User: The target is ribosomal RNA small subunit methyltransferase D from Wohlfahrtiimonas: MKKTQSHTIRIIGGDYRSRLLTVMDKEGLRPTGNRMRETLFNWLQPIIIGQTCLDLFAGSGALGMEALSRGAKFVTFVEKDREAFATLKQNVMSICKESERYQLLNKDAVQVAALTQAYGVIFLDPPFGLPELLTNALTALQASPHFASVRYLVIERSLAMKIEAIEGFSVHREMNTKESNVSLWVRA

The starting minibinder is: MKSILKIYDEELGEDIEITAYNAEDAKEESKNHEGAERPSFSYDGKEKDFNDVDEVLEFIDKVMK

Reply: All structures here are computed, and the effect of each edit is inferred from those predictions rather than measured.

User: Binder E28, in the first helix, forms a salt bridge with target R173. What does E28->L do?

Reply: The calculation disfavors it. Leucine only grazes R173, and although binder L12 gains packing on target G33 and M36, the starting design remains the incumbent. Removing a negative charge beside the arginine is the likely cost.

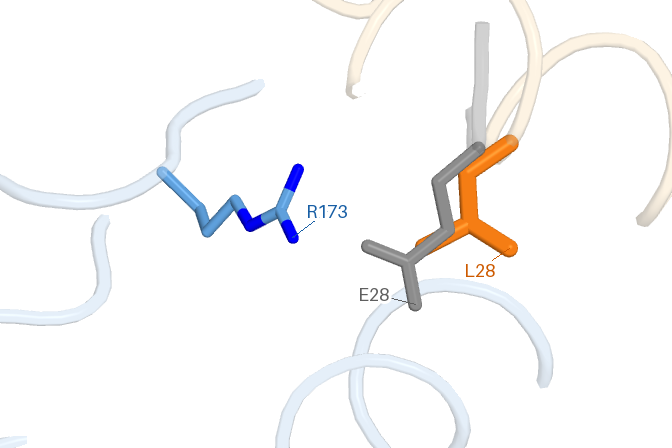
E28->L beside target R173, with the old side chain in gray, the new one in orange and target residues in blue. Throughout, dashed lines are the polar contacts of just the one model drawn; the text follows the consensus of the predictions, so the two can differ.

User: D9, in the binder's first strand, lies against target R35. How does D9->Y fare?

Reply: Predicted binding is greatly reduced. The mutant has no reliable pose, so its contacts cannot be read. A small acid plausibly suits this spot beside an arginine better than a bulky, neutral ring.

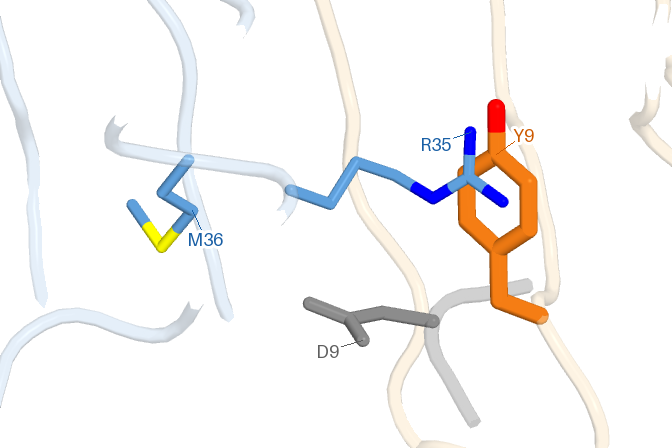
D9->Y laid onto the earlier design's pose, with target R35 and M36.

User: Its neighbor Y8 hardly reaches target R35. What about Y8->N?

Reply: The predicted effect is negative. The backbone of N8 hydrogen-bonds to R35 and binder L12 meets target G33, but binder H33 stops packing on R35. The tyrosine may help indirectly, by supporting the binder's fold.

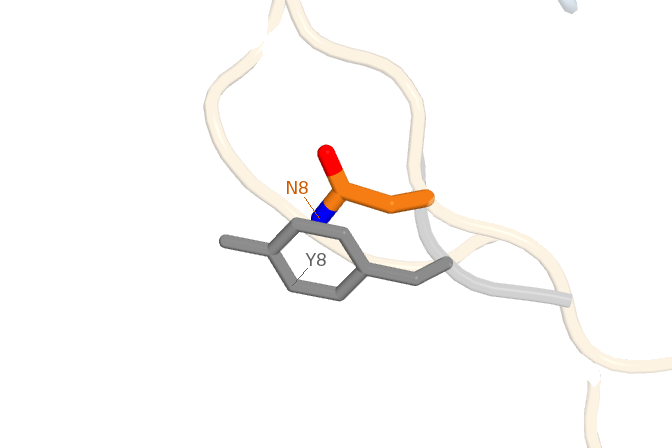
Y8->N, with no target residue close enough to be drawn.

User: A36 sits in a binder loop and has no lasting contact with the target. What happens with A36->V?

Reply: This mutant is favored by the calculation and becomes the incumbent. Valine just brushes target R35. Its extra bulk may begin to cover the arginine or steady the loop, though so light a contact explains little.

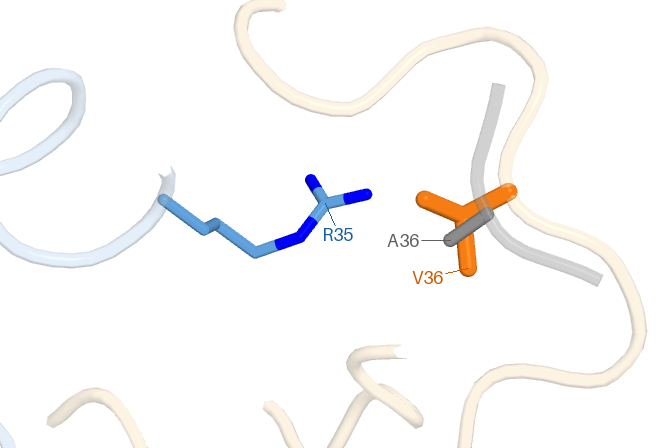
A36->V near target R35.

User: E14, in the binder's second strand, packs on target K178 and hydrogen-bonds to its backbone. What does E14->K do?

Reply: The predicted effect is strongly negative. Lysine trades those contacts for packing on target T177 and a salt bridge with target E179, while binder L12 and I18 add packing elsewhere. It probably suffers from losing the backbone bond and from bringing positive charge near target R30 and K178.

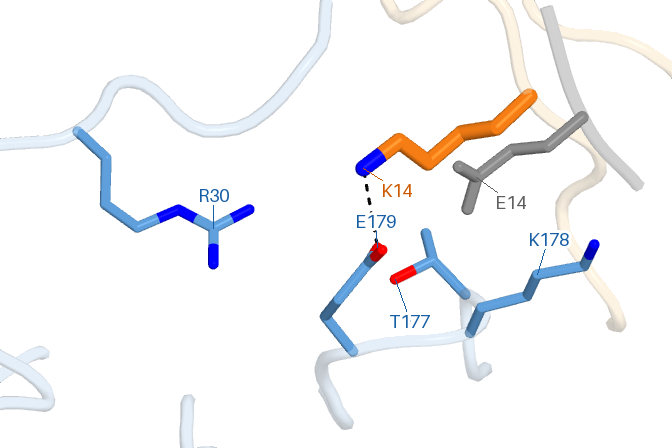
E14->K among target R30, T177, K178 and E179.

User: F41, in the binder's third strand, makes no steady contact with the target. And F41->H?

Reply: Predicted binding is reduced. Histidine stays clear of the target too. Binder E29 gains packing on target W43, but binder H33 loses its hydrogen bond and packing with target R35. A more polar ring might unsettle the binder's core, which would make the effect indirect.

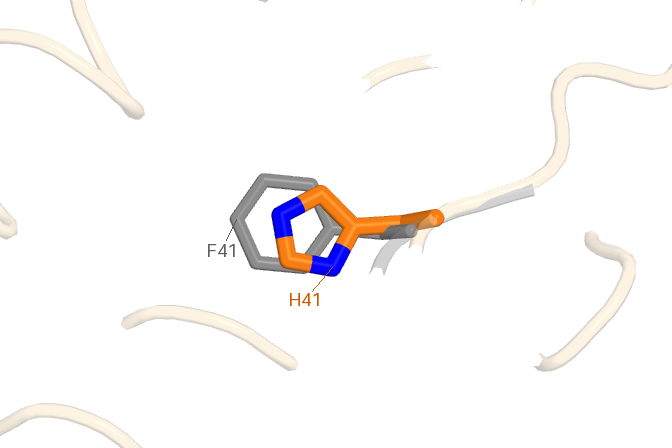
F41->H, with no target residue near enough to be shown.

User: Binder loop residue E11 packs on target N34 and hydrogen-bonds to both its side chain and its backbone. How does E11->L do?

Reply: It is disfavored by the calculation. Leucine packs on target P31, G33 and N34 but cannot make the glutamate's hydrogen bonds. Binder D9 picks up bonds to the backbone of target N34 and R35, while binder H33 lets go of R35 and binder D25 leaves target R173. Nonpolar packing seems a poor substitute here.

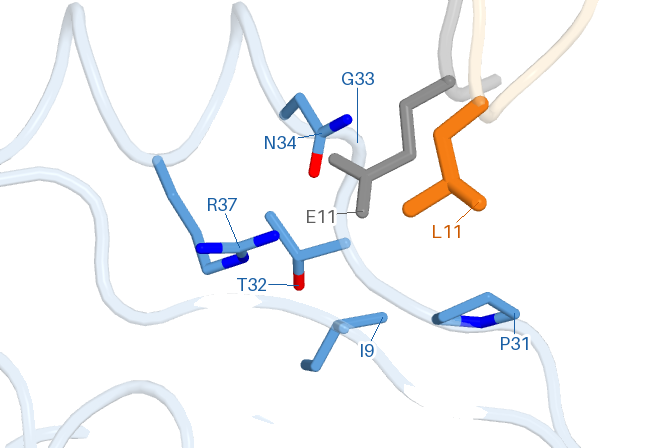
E11->L, with the old binder laid onto the new pose, near target I9, P31, G33, N34 and R37.

User: What about E11->Q, which gives that same N34 contact a neutral side chain of similar shape?

Reply: Here too the predicted effect is negative. Glutamine keeps a hydrogen bond to target N34 but not the one to its backbone. Again binder D9 gains backbone bonds and binder H33 loses target R35. Both replacements remove the charge, which suggests that it matters, perhaps because target R37 is close.

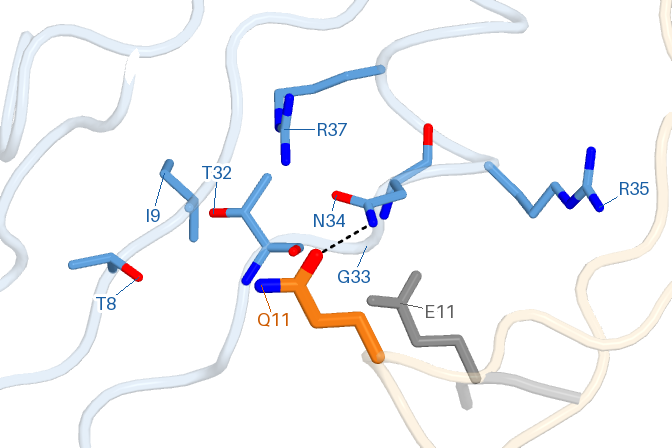
E11->Q near target N34, R35 and R37.

User: I16, in the binder's second strand, rests on target R35 and M175. What comes of I16->K?

Reply: Predicted binding is sharply reduced, and the mutant cannot be placed on the target with confidence. Isoleucine suits the methionine and the hydrocarbon stem of the arginine. Lysine would probably bury a positive charge next to another one.

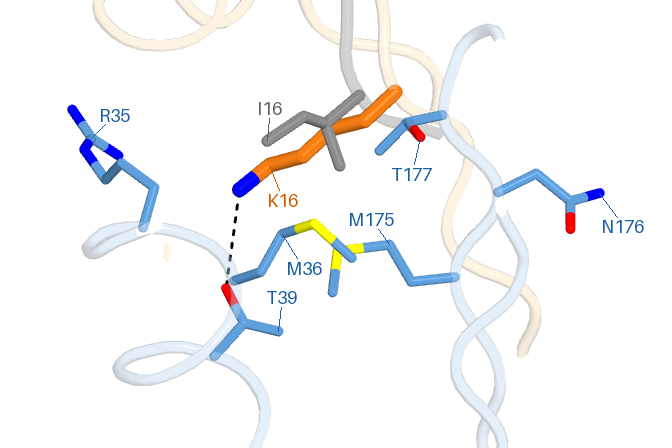
I16->K with target R35, M36, T39, M175, N176 and T177.

User: Back at binder E14, with its packing and backbone bond to target K178, what does E14->Y do?

Reply: The calculation disfavors it, though less severely than lysine. Tyrosine packs on target T177 and K178 without the backbone hydrogen bond. Both mutants lose that bond and the negative charge, and the reversed charge may explain lysine's larger penalty.

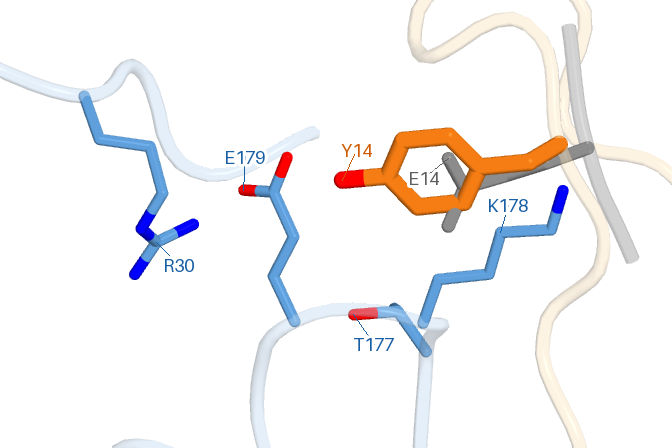
E14->Y beside target R30, T177, K178 and E179.

User: I18, also in the binder's second strand, packs on target M175. How does I18->Q fare?

Reply: It is strongly disfavored by the calculation. Glutamine still touches M175 and adds a hydrogen bond to target T39, and binder D9 forms a salt bridge with target R35. However, binder I7 comes off R35, binder E11 loses its bond to the backbone of target N34, and binder N32 stops packing on target N42. A polar amide in this greasy spot seems to disturb the fit widely.

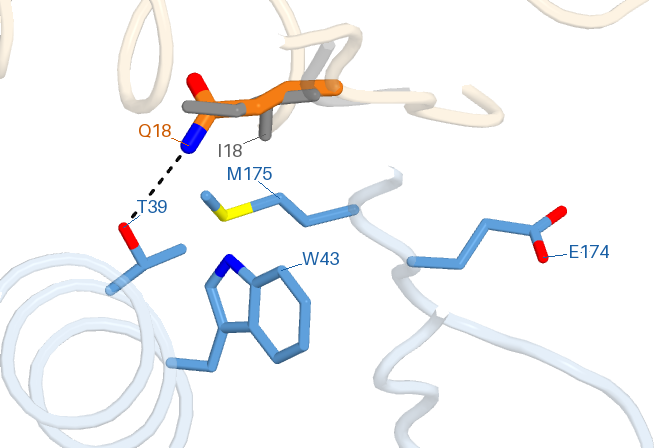
I18->Q with target T39, W43, E174 and M175.

User: E29, in the binder's first helix, hydrogen-bonds to target W43 and forms a salt bridge with target R173. What about E29->D?

Reply: Predicted binding is improved, so the incumbent now carries A36->V + E29->D. Aspartate keeps both interactions. Binder D9 gains packing on target G33 and bonds to the backbone of target N34 and R35, while binder E11 loses a hydrogen bond to N34. The shorter acid may let the binder seat better. Binder E28 also gives up its salt bridge with R173, so that particular pairing appears dispensable.

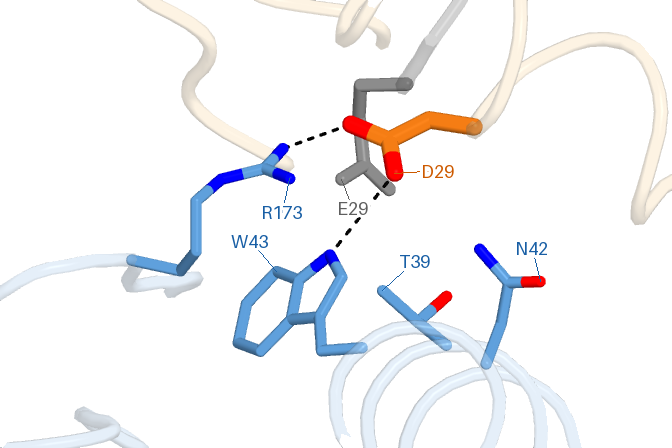
E29->D with target T39, N42, W43 and R173.

User: With binder D29 now holding target W43 and R173, what does D29->N do?

Reply: The predicted effect is negative. Asparagine keeps the W43 hydrogen bond but loses the salt bridge. Binder E28 pairs with R173 again, yet binder T19 and D25 lose contacts with that arginine. Since the two side chains are nearly the same size, the charge is probably what counts.

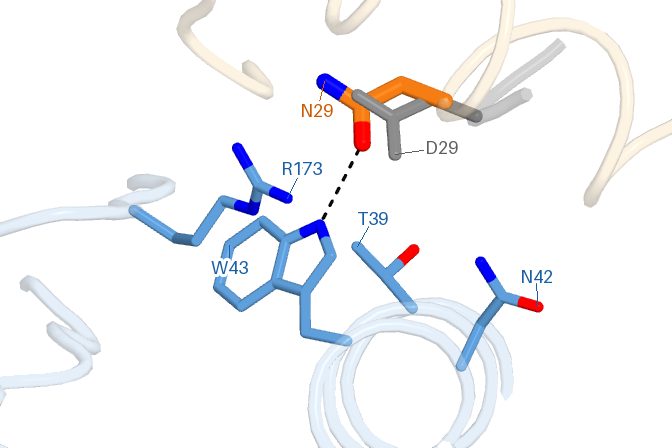
D29->N with target T39, N42, W43 and R173.

User: N32, in the same binder helix, packs on target N42 and hydrogen-bonds to it. What happens with N32->Y?

Reply: This mutant is disfavored by the calculation. Tyrosine packs on N42 without the hydrogen bond, and the backbone of binder T19 loses its bond to target R173. The large ring may nudge the binder out of position.

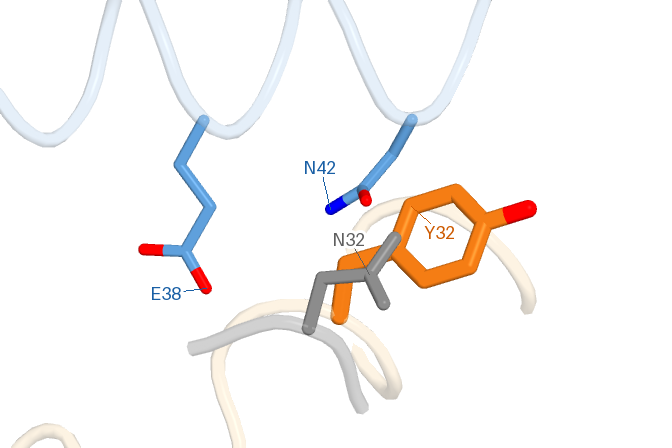
N32->Y beside target E38 and N42.

User: And N32->V, in place of that same packing and hydrogen bond with target N42?

Reply: The predicted effect is positive, and this mutant becomes the incumbent. Valine also packs on N42 without a hydrogen bond, so losing that bond is unlikely to be the whole reason for tyrosine's result. A compact, nonpolar side chain seems to fit the space better.

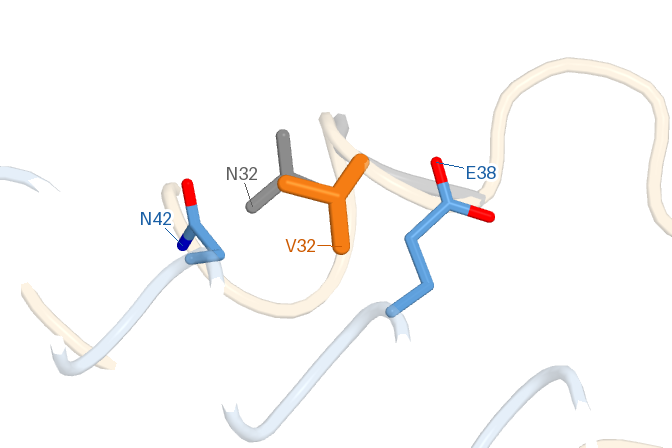
N32->V beside target E38 and N42.

User: Which design is best overall?

Reply: The one carrying E29->D + N32->V + A36->V. Its predicted binding is greatly improved over the start, and its interface is modelled with confidence. Its sequence is: MKSILKIYDEELGEDIEITAYNAEDAKEDSKVHEGVERPSFSYDGKEKDFNDVDEVLEFIDKVMK

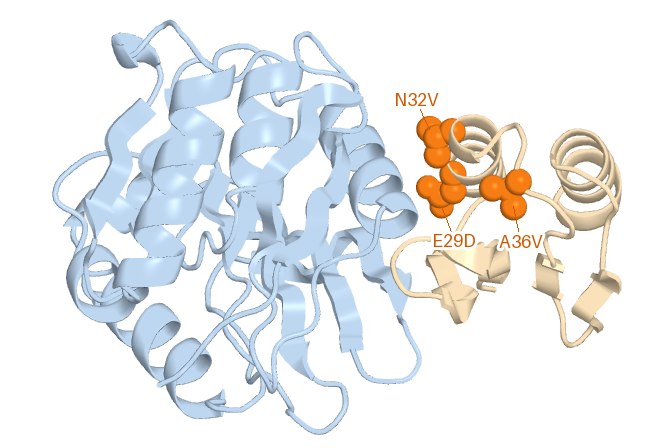
The whole final complex, with the target in pale blue, the binder in pale orange and the side chains that differ from the start as orange spheres.

User: What does this target want from a binder?

Reply: The predictions favor a strand-to-strand pairing with a nonpolar center and acids around it. The backbones of binder E17 and T19 pair with target N176 and E174. Beside them, binder I16 covers target R35 and M36, and binder I18 covers target T39 and M175. Both positions appear to need hydrophobic side chains.

The acids face a surface rich in arginine. In the final model, binder D9 bonds to the backbone of target N34, R35 and M36, while binder E10, E11 and E14 form salt bridges with target R35, R37 and R30, respectively. E11 also holds target N34, and E14 holds the backbone of target K178. In the binder's helix, a short acid is preferred at 29, linking target W43 and R173, and D25 shares that arginine. Valine is favored at binder 32, against target N42, and at binder 36, where it joins binder I7 and H33 around target R35.

The calculation argues against lysine at binder 14 or 16, glutamine at 18, tyrosine at 9 or 32, and removing the acids at 11, 14, 28 or 29. It also favors keeping binder Y8 and F41, even though they have little or no contact with the target.